Fitting a nanobody to the surface of an SSI-family proteinase inhibitor

The target is a serine proteinase inhibitor of the SSI family from Streptosporangiaceae, possibly one domain of a longer protein; the family is best known for blocking subtilisin-like proteases. The site poses a problem of mixed chemistry. Its loops present a greasy surface, with Met66, Leu67 and Phe68 close to Pro65 and Pro70, while a neighbouring strand offers His88, Thr89 and Tyr90. At the edge lies an acid, Glu16, and nearby are the polar Gln95 and the small Gly91. A binder has to cover the greasy part, satisfy the acid, and fit its side chains into the space between.

Target sequence: MKARTKSLVVTVARGEAGTKPQRFALLSCSSALGTHPAPGKACPMLEKAGGDPANLQPDPAVACPMLFDPVTVTASGIWNDAYVRFEHTYGNACQLRAMTGAIFAF

The binder is a nanobody, a single antibody domain that makes most of its contacts through three loops, CDR1, CDR2 and CDR3. Its residues are numbered sequentially along the chain, not by an antibody scheme.

Starting nanobody: DVQLQASGGGSVQAGGSLRLSCVASQNISPRILVGWYRQVPGSQRERVALIGDGVAYYAGSVEGRFTISRDNAKNSIYLQMNNLKPEDSAVYYCRALTSSSYWGQGTQVTVSS

In the starting model, the binder's Tyr57 in CDR2 covers target Met66, Leu67, Phe68 and Gly91, and its Leu50, also in CDR2, rests against Phe68. Leu33 in CDR1 meets Thr89 and Tyr90, and Leu97 in CDR3 sits against Glu16 and Thr89. Arg47, in the framework, and Arg95, in CDR3, form salt bridges with Glu16. The structures and the binding outcomes described here are all computed; none has been measured. Each variant is compared with the parent, the best design so far.

1. The first variant carries two changes, A56S in CDR2 and L97I in CDR3. Computed binding stays about level, and the starting design remains the parent. Residue 56 makes only slight contact with target Met66, as alanine or as serine. Ile97 keeps Leu97's place against Glu16 and Thr89. Both replacements are close in size to the originals, which probably explains the small effect.

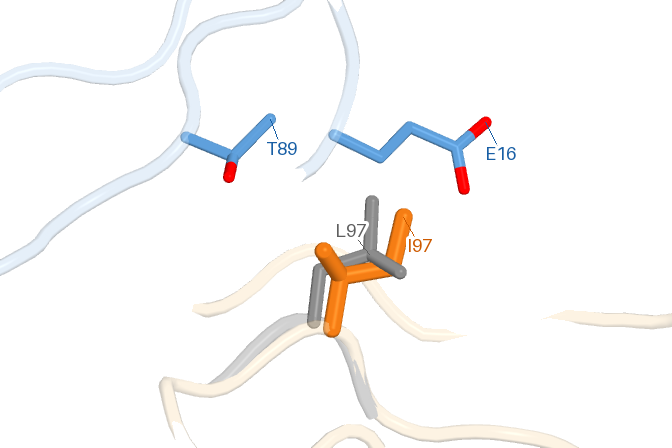
L97I, with the old side chain in gray, the new one in orange, and target residues Glu16 and Thr89 in blue. The close-ups each come from a single predicted structure, whose polar contacts are dashed; the text follows the consensus of the predictions, so the two can differ.

2. The next variant makes one change, A56V in CDR2. Computed binding goes down by a wide margin, so the parent is kept. Ala56 had only grazed target Met66, and with valine the model gives no reliable placement for the residue, so there are no new contacts to interpret. Valine is bulkier than alanine, and a lack of room is a reasonable guess.

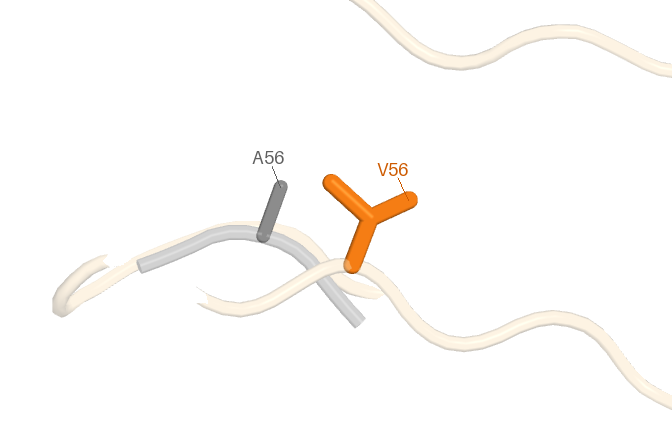
A56V, with no target residue close enough to be drawn.

3. L50F replaces a CDR2 leucine with phenylalanine. Computed binding goes up clearly, and this variant becomes the new parent. Leu50 lay against target Phe68, and Phe50 does the same. Elsewhere, the binder's Arg95 loses its salt bridge with Glu16, a loss that evidently does not decide the result. The likely benefit is a larger, aromatic, nonpolar surface facing another aromatic ring.

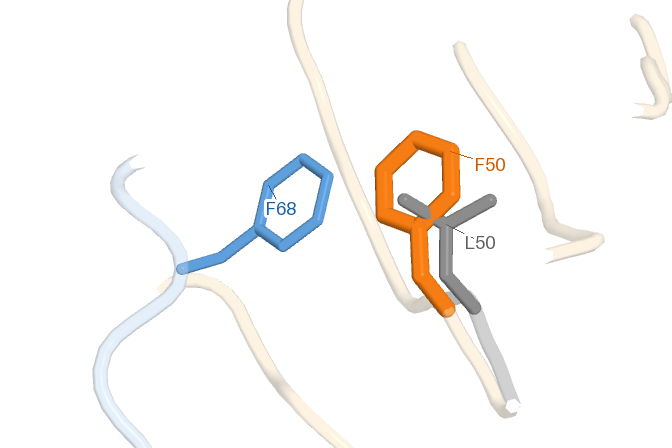
L50F beside target residue Phe68.

4. Here L33V in CDR1 is combined with L97V in CDR3. Computed binding falls far below the parent, which stands. Leu33 had rested against target Thr89 and Tyr90; Val33 touches Phe68 instead. Val97 keeps its neighbours, Glu16 and Thr89. The binder's Arg31, Arg47 and Val55 pick up contacts with Ala54, Glu16 and Gln95, without rescuing the design. The shorter Val33 may no longer reach the strand, but the pair does not show which change does the harm.

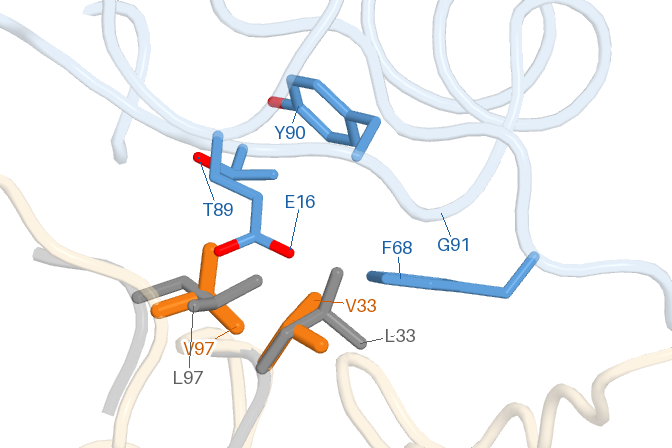
L33V and L97V, with target residues Glu16, Phe68, Thr89, Tyr90 and Gly91.

5. Two CDR2 changes come together, D53W and Y57L. Computed binding is nearly unchanged, and the parent stays. Asp53 had hardly met target Met99, whereas Trp53 lies against it. Leu57 holds all of Tyr57's contacts, with Met66, Leu67, Phe68 and Gly91, and adds Gln95. The binder's neighbouring Tyr58 also gains backbone hydrogen bonds to Met66 and Phe68. Why these additions bring no advantage is not clear from the contacts; one change may offset the other.

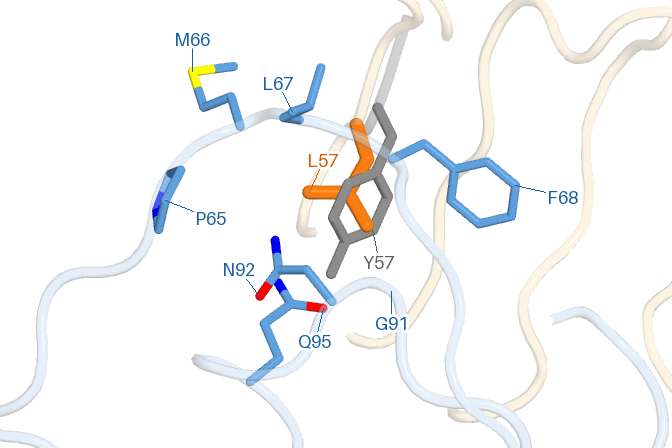
Y57L, with target residues Pro65, Met66, Leu67, Phe68, Gly91, Asn92 and Gln95.

6. Y57W puts the largest aromatic side chain at the same CDR2 position. Computed binding goes down, and the variant is set aside. Trp57 still covers target Met66, Phe68 and Gly91 and now reaches Gln95, but it gives up Tyr57's contact with Leu67. An aromatic group is present before and after, so the likelier difficulty is tryptophan's size.

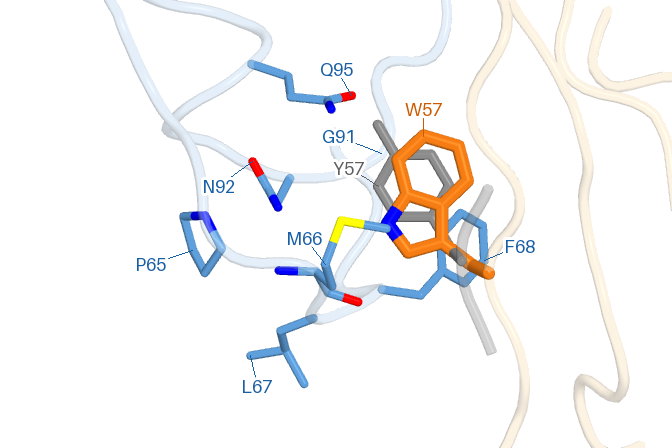
Y57W, with target residues Pro65, Met66, Leu67, Phe68, Gly91, Asn92 and Gln95.

7. R31Q changes a CDR1 arginine to glutamine. The variant and the parent come out about equal in computed binding, so the parent is retained. Arg31 used its side chain to hydrogen-bond the backbone of target Leu56, and its own backbone to bond His88. Gln31 loses the first bond, keeps the second, and rests against His88. A positive charge therefore seems unnecessary here, perhaps because its partner was a neutral backbone group.

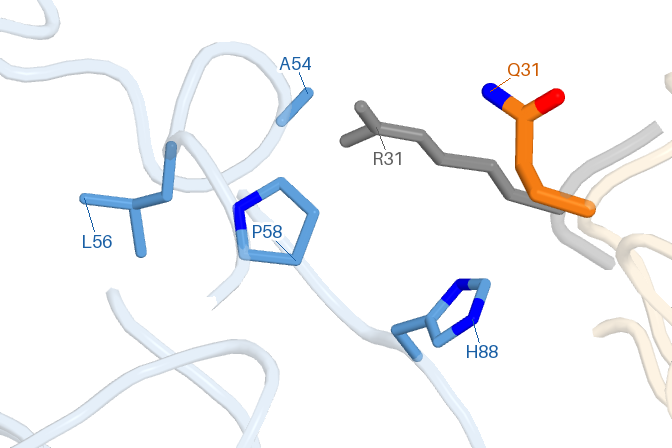
R31Q, with target residues Ala54, Leu56, Pro58 and His88.

8. This variant joins L33K in CDR1 to F50G in CDR2. Computed binding drops steeply, and the parent remains. Before the changes, Leu33 met target Thr89 and Tyr90, and Phe50 lay on Phe68. Neither new residue is placed with confidence. Lysine brings a charge to a spot held by a greasy side chain, and glycine removes a ring altogether. Either could be costly, and the pair cannot say which matters more.

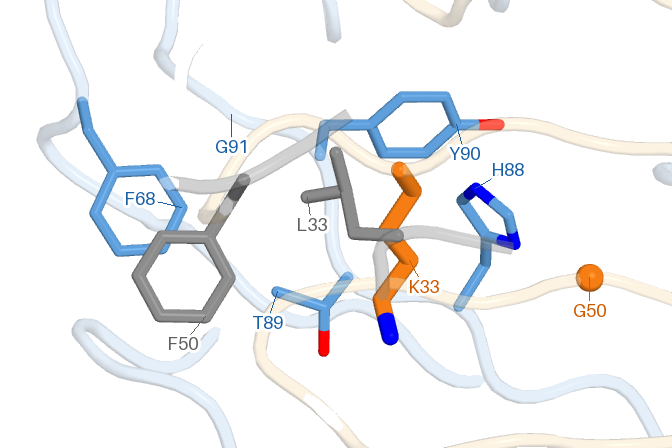
L33K and F50G, with target residues Phe68, His88, Thr89, Tyr90 and Gly91.

9. A56V returns, now in a parent that carries Phe50. Computed binding again goes down sharply, and the parent is unchanged. This time the residue can be placed, and Val56 grazes target Met66 much as Ala56 did. The differences lie around it: the binder's Leu33 loses Tyr90, Arg47 loses Pro70, and Tyr57 loses Met66, while Arg31, Asp53 and Val55 gain contacts with Met99, Gln95 and Phe68. The added bulk may push the surrounding loop out of position.

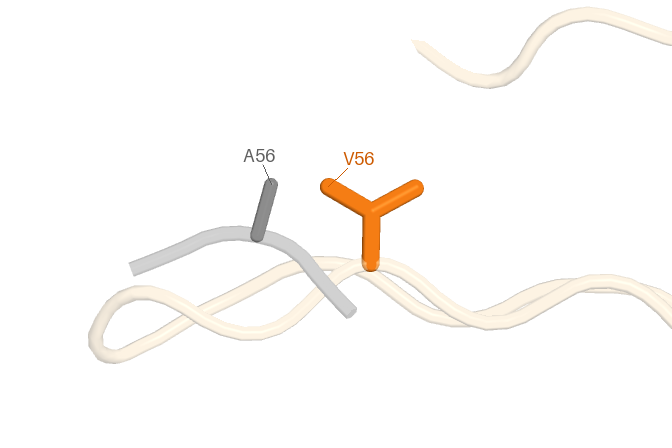
A56V in the Phe50 background, with no target residue close enough to be drawn.

10. F50Y adds a single hydroxyl group to the CDR2 ring. Computed binding falls a long way, and Phe50 stays in the parent. That ring had rested against target Phe68, and Tyr50 has no dependable position in the model. With no contacts to compare, the cause stays open, though a polar hydroxyl may be poorly suited to a greasy contact.

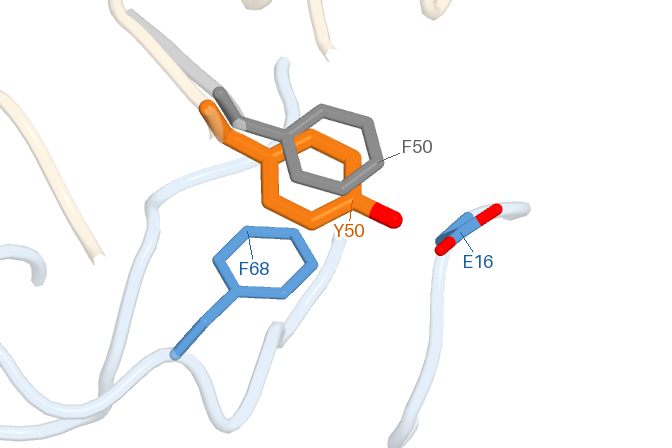
F50Y, with target residues Glu16 and Phe68.

11. Y57L and Y58L replace two adjacent CDR2 tyrosines. Computed binding goes down heavily, so the parent holds. Yet Leu57 keeps Tyr57's contacts with target Met66, Leu67, Phe68 and Gly91. Leu58 gains a backbone hydrogen bond to Met66, and the binder's Leu97 now touches Phe68. These contacts do not explain the fall. Y57L made little difference alongside D53W, which casts some suspicion on Y58L, but no variant tests that change alone.

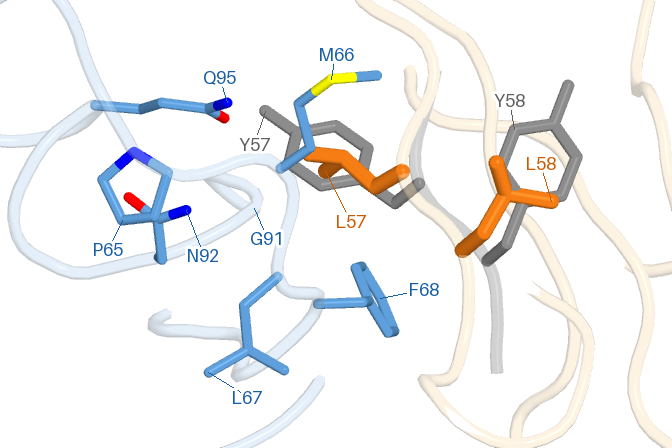
Y57L and Y58L, with target residues Pro65, Met66, Leu67, Phe68, Gly91, Asn92 and Gln95.

12. R31S in CDR1 is paired with Y57R in CDR2. The result is a large drop in computed binding, and the parent stays in place. Arg31 had bonded to target Leu56 and His88, and Tyr57 had covered Met66, Leu67, Phe68 and Gly91; neither replacement is confidently placed. A charged arginine is a poor match for so greasy a surface, which may account for much of the loss, although the serine could contribute.

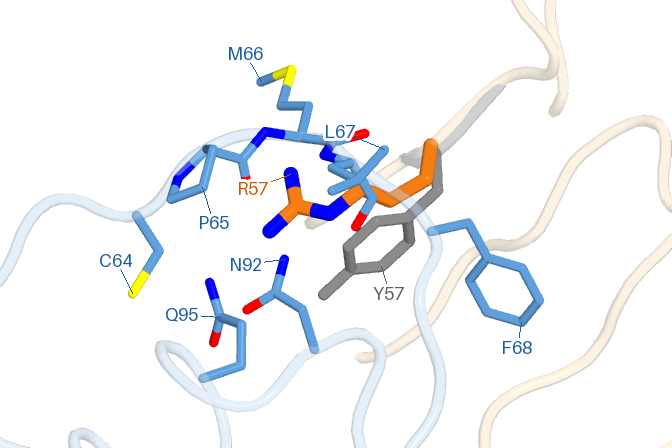
Y57R laid onto the earlier design's pose, with target residues Cys64, Pro65, Met66, Leu67, Phe68, Asn92 and Gln95.

13. Y57R appears again, this time with V55Y, also in CDR2. Computed binding is far lower than the parent's, and the parent is kept. Val55 had made only slight contact with target Gln95, while Tyr57 had its broad contact with the greasy loop. Once more the model cannot settle either new side chain. The charge at position 57 is again a plausible cause, but the bulky Tyr55 cannot be cleared.

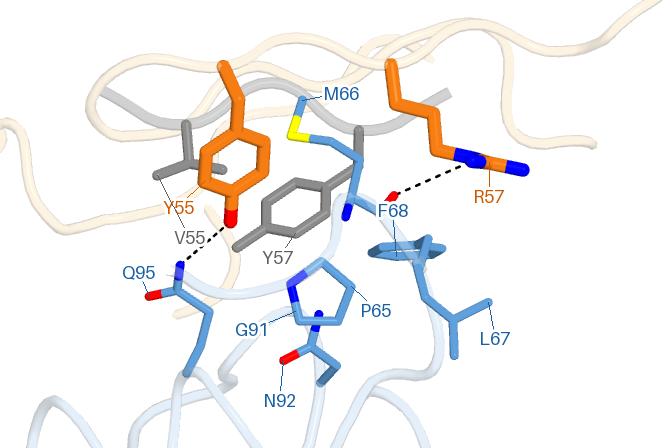
V55Y and Y57R, with target residues Pro65, Met66, Leu67, Phe68, Gly91, Asn92 and Gln95.

14. V55T and Y58F are two modest CDR2 changes. Computed binding scarcely moves, and the parent is not replaced. Thr55 grazes target Gln95 just as Val55 did. Phe58 does more than Tyr58, resting against Met66 and forming backbone hydrogen bonds with Met66 and Phe68. That Phe58 is accepted suggests that the hydroxyl of Tyr58 contributes little.

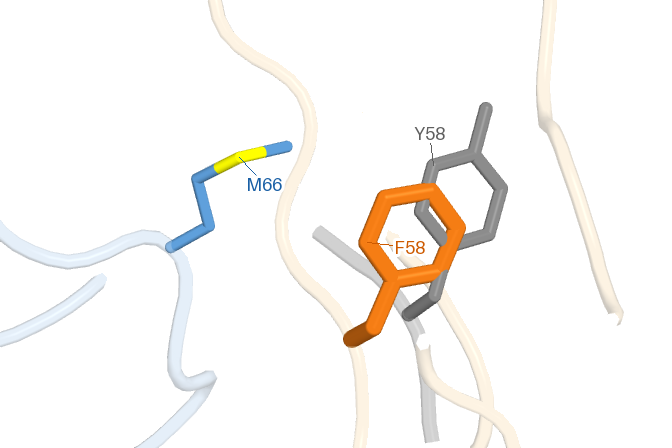
Y58F beside target residue Met66.

15. I32L in CDR1 accompanies L97V in CDR3. Computed binding goes down, and the parent remains. Ile32 had touched target His88 lightly, and Leu32 has no steady contact. Val97 still sits against Glu16 and Thr89. The binder's Tyr57 even gains a side-chain hydrogen bond to the backbone of Gly91. The contacts give no clear reason for the loss; valine's smaller size at position 97 is one possibility.

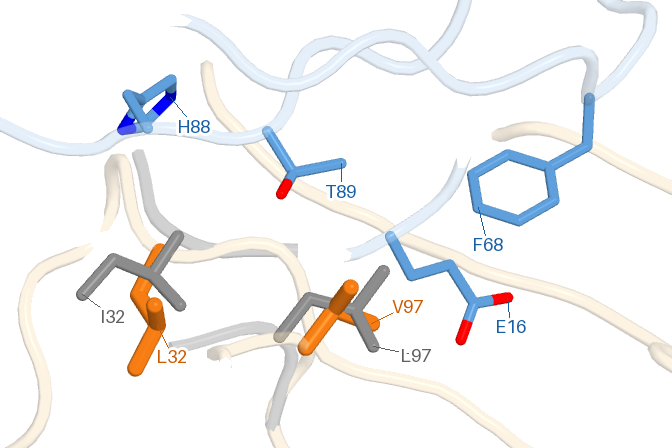
I32L and L97V, with target residues Glu16, Phe68, His88 and Thr89.

16. L97F places an aromatic ring in CDR3. Computed binding goes down by a large amount, and Leu97 is kept. Phe97 holds on to target Glu16 and Thr89, but the binder's Leu33 loses both Thr89 and Tyr90. Arg95 regains its salt bridge with Glu16, and Tyr58 gains contacts with Met66, without making up the difference. The larger ring probably crowds Leu33 away from the strand.

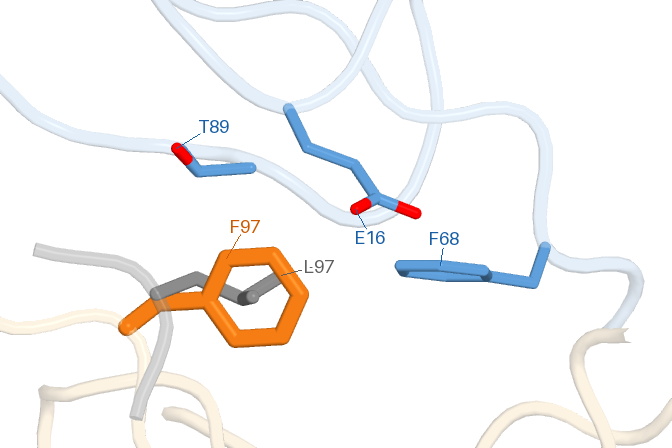
L97F, with target residues Glu16, Phe68 and Thr89.

17. V55I and Y57F are both in CDR2. Computed binding goes up clearly, and the pair is carried forward as the new parent. Ile55, like Val55, only grazes target Gln95. Phe57 keeps Met66, Leu67, Phe68 and Gly91 and adds Gln95, while the binder's Tyr58 gains contact with Met66 and backbone hydrogen bonds to Met66 and Phe68. Losing a polar hydroxyl may suit the greasy loop, but the two changes are not separated.

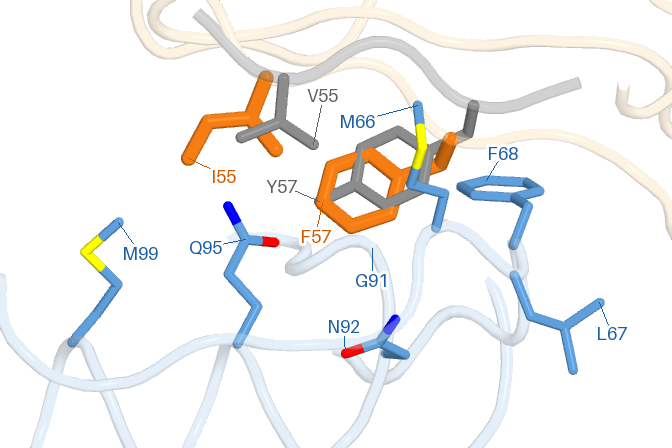
V55I and Y57F, with target residues Met66, Leu67, Phe68, Gly91, Asn92, Gln95 and Met99.

18. L33D puts an acid in CDR1. Computed binding collapses relative to the parent, which is retained. Leu33 had rested against target Thr89 and Tyr90, and Asp33 finds no reliable position. Since this is the only change, the loss belongs to it. A negative charge is probably a poor substitute for a greasy side chain at this contact.

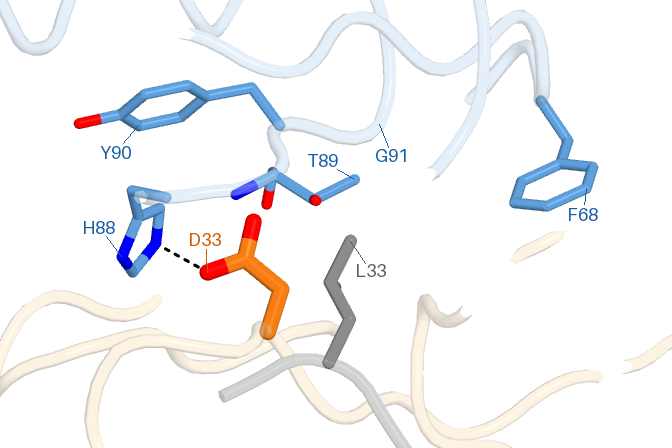
L33D, with target residues Phe68, His88, Thr89, Tyr90 and Gly91.

19. F50L and F57Y return two CDR2 positions to their starting residues, leaving Ile55 in place. Computed binding goes down by a large margin, and the parent stands. Leu50 still touches target Phe68, but Tyr57 loses Gln95, the binder's Leu33 loses Tyr90, and Tyr58 loses its contacts with Met66. Arg31 regains a side-chain bond to the backbone of Leu56, to no overall benefit. Less aromatic surface at 50 and an added hydroxyl at 57 may both count, in unknown shares.

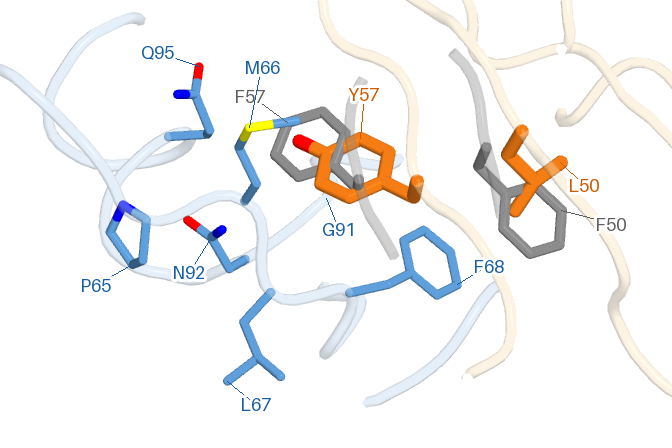
F50L and F57Y, with target residues Pro65, Met66, Leu67, Phe68, Gly91, Asn92 and Gln95.

The best design overall is the parent from variant 17, which carries L50F, V55I and Y57F. Its computed binding is far above that of the starting nanobody, though its modelled interface is only moderately confident and whether it binds in reality is unknown.

Final nanobody: DVQLQASGGGSVQAGGSLRLSCVASQNISPRILVGWYRQVPGSQRERVAFIGDGIAFYAGSVEGRFTISRDNAKNSIYLQMNNLKPEDSAVYYCRALTSSSYWGQGTQVTVSS

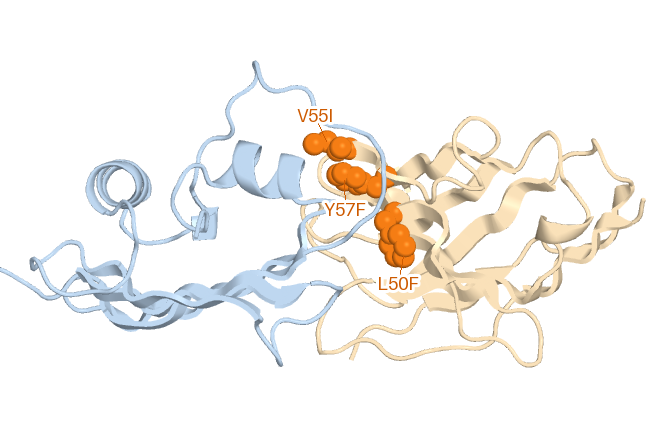
The whole final complex, with the target in pale blue, the binder in pale orange, and the side chains that differ from the start as orange spheres.

What this target wants from a binder, as far as the predictions go, is a well-fitted greasy surface in CDR2. At position 50 they favor phenylalanine, facing target Phe68: leucine is weaker, and tyrosine alone is much worse. Position 57 covers Met66, Leu67, Phe68 and Gly91, and phenylalanine looks best there, though it arrived with V55I. Tryptophan is worse, leucine gives mixed results in pairs, and arginine appears only in pairs that fail badly.

Around these rings, space seems tight. Position 56 should stay small, since valine fails twice, while serine is tolerated alongside L97I. Position 33 favors leucine against Thr89 and Tyr90; aspartate is clearly harmful, and valine and lysine occur only in failing pairs. Position 97 also favors leucine: phenylalanine is much worse, valine falls in both its pairs, and isoleucine holds level in its one pair.

Other positions are more forgiving. Glutamine can replace Arg31, and phenylalanine at 58 is accepted alongside V55T. For Glu16, Arg47 supplies a matching charge in the final model, though no variant tests it. Arg95's salt bridge to the same acid is lost in a variant that improves and regained in one that fails, so it is a poor guide. The predictions favor avoiding charge at positions 33 and 57, extra bulk at 56 and 97, and a hydroxyl at 50. They also advise against judging a design by its added contacts alone, since several variants gain contacts and still lose computed binding.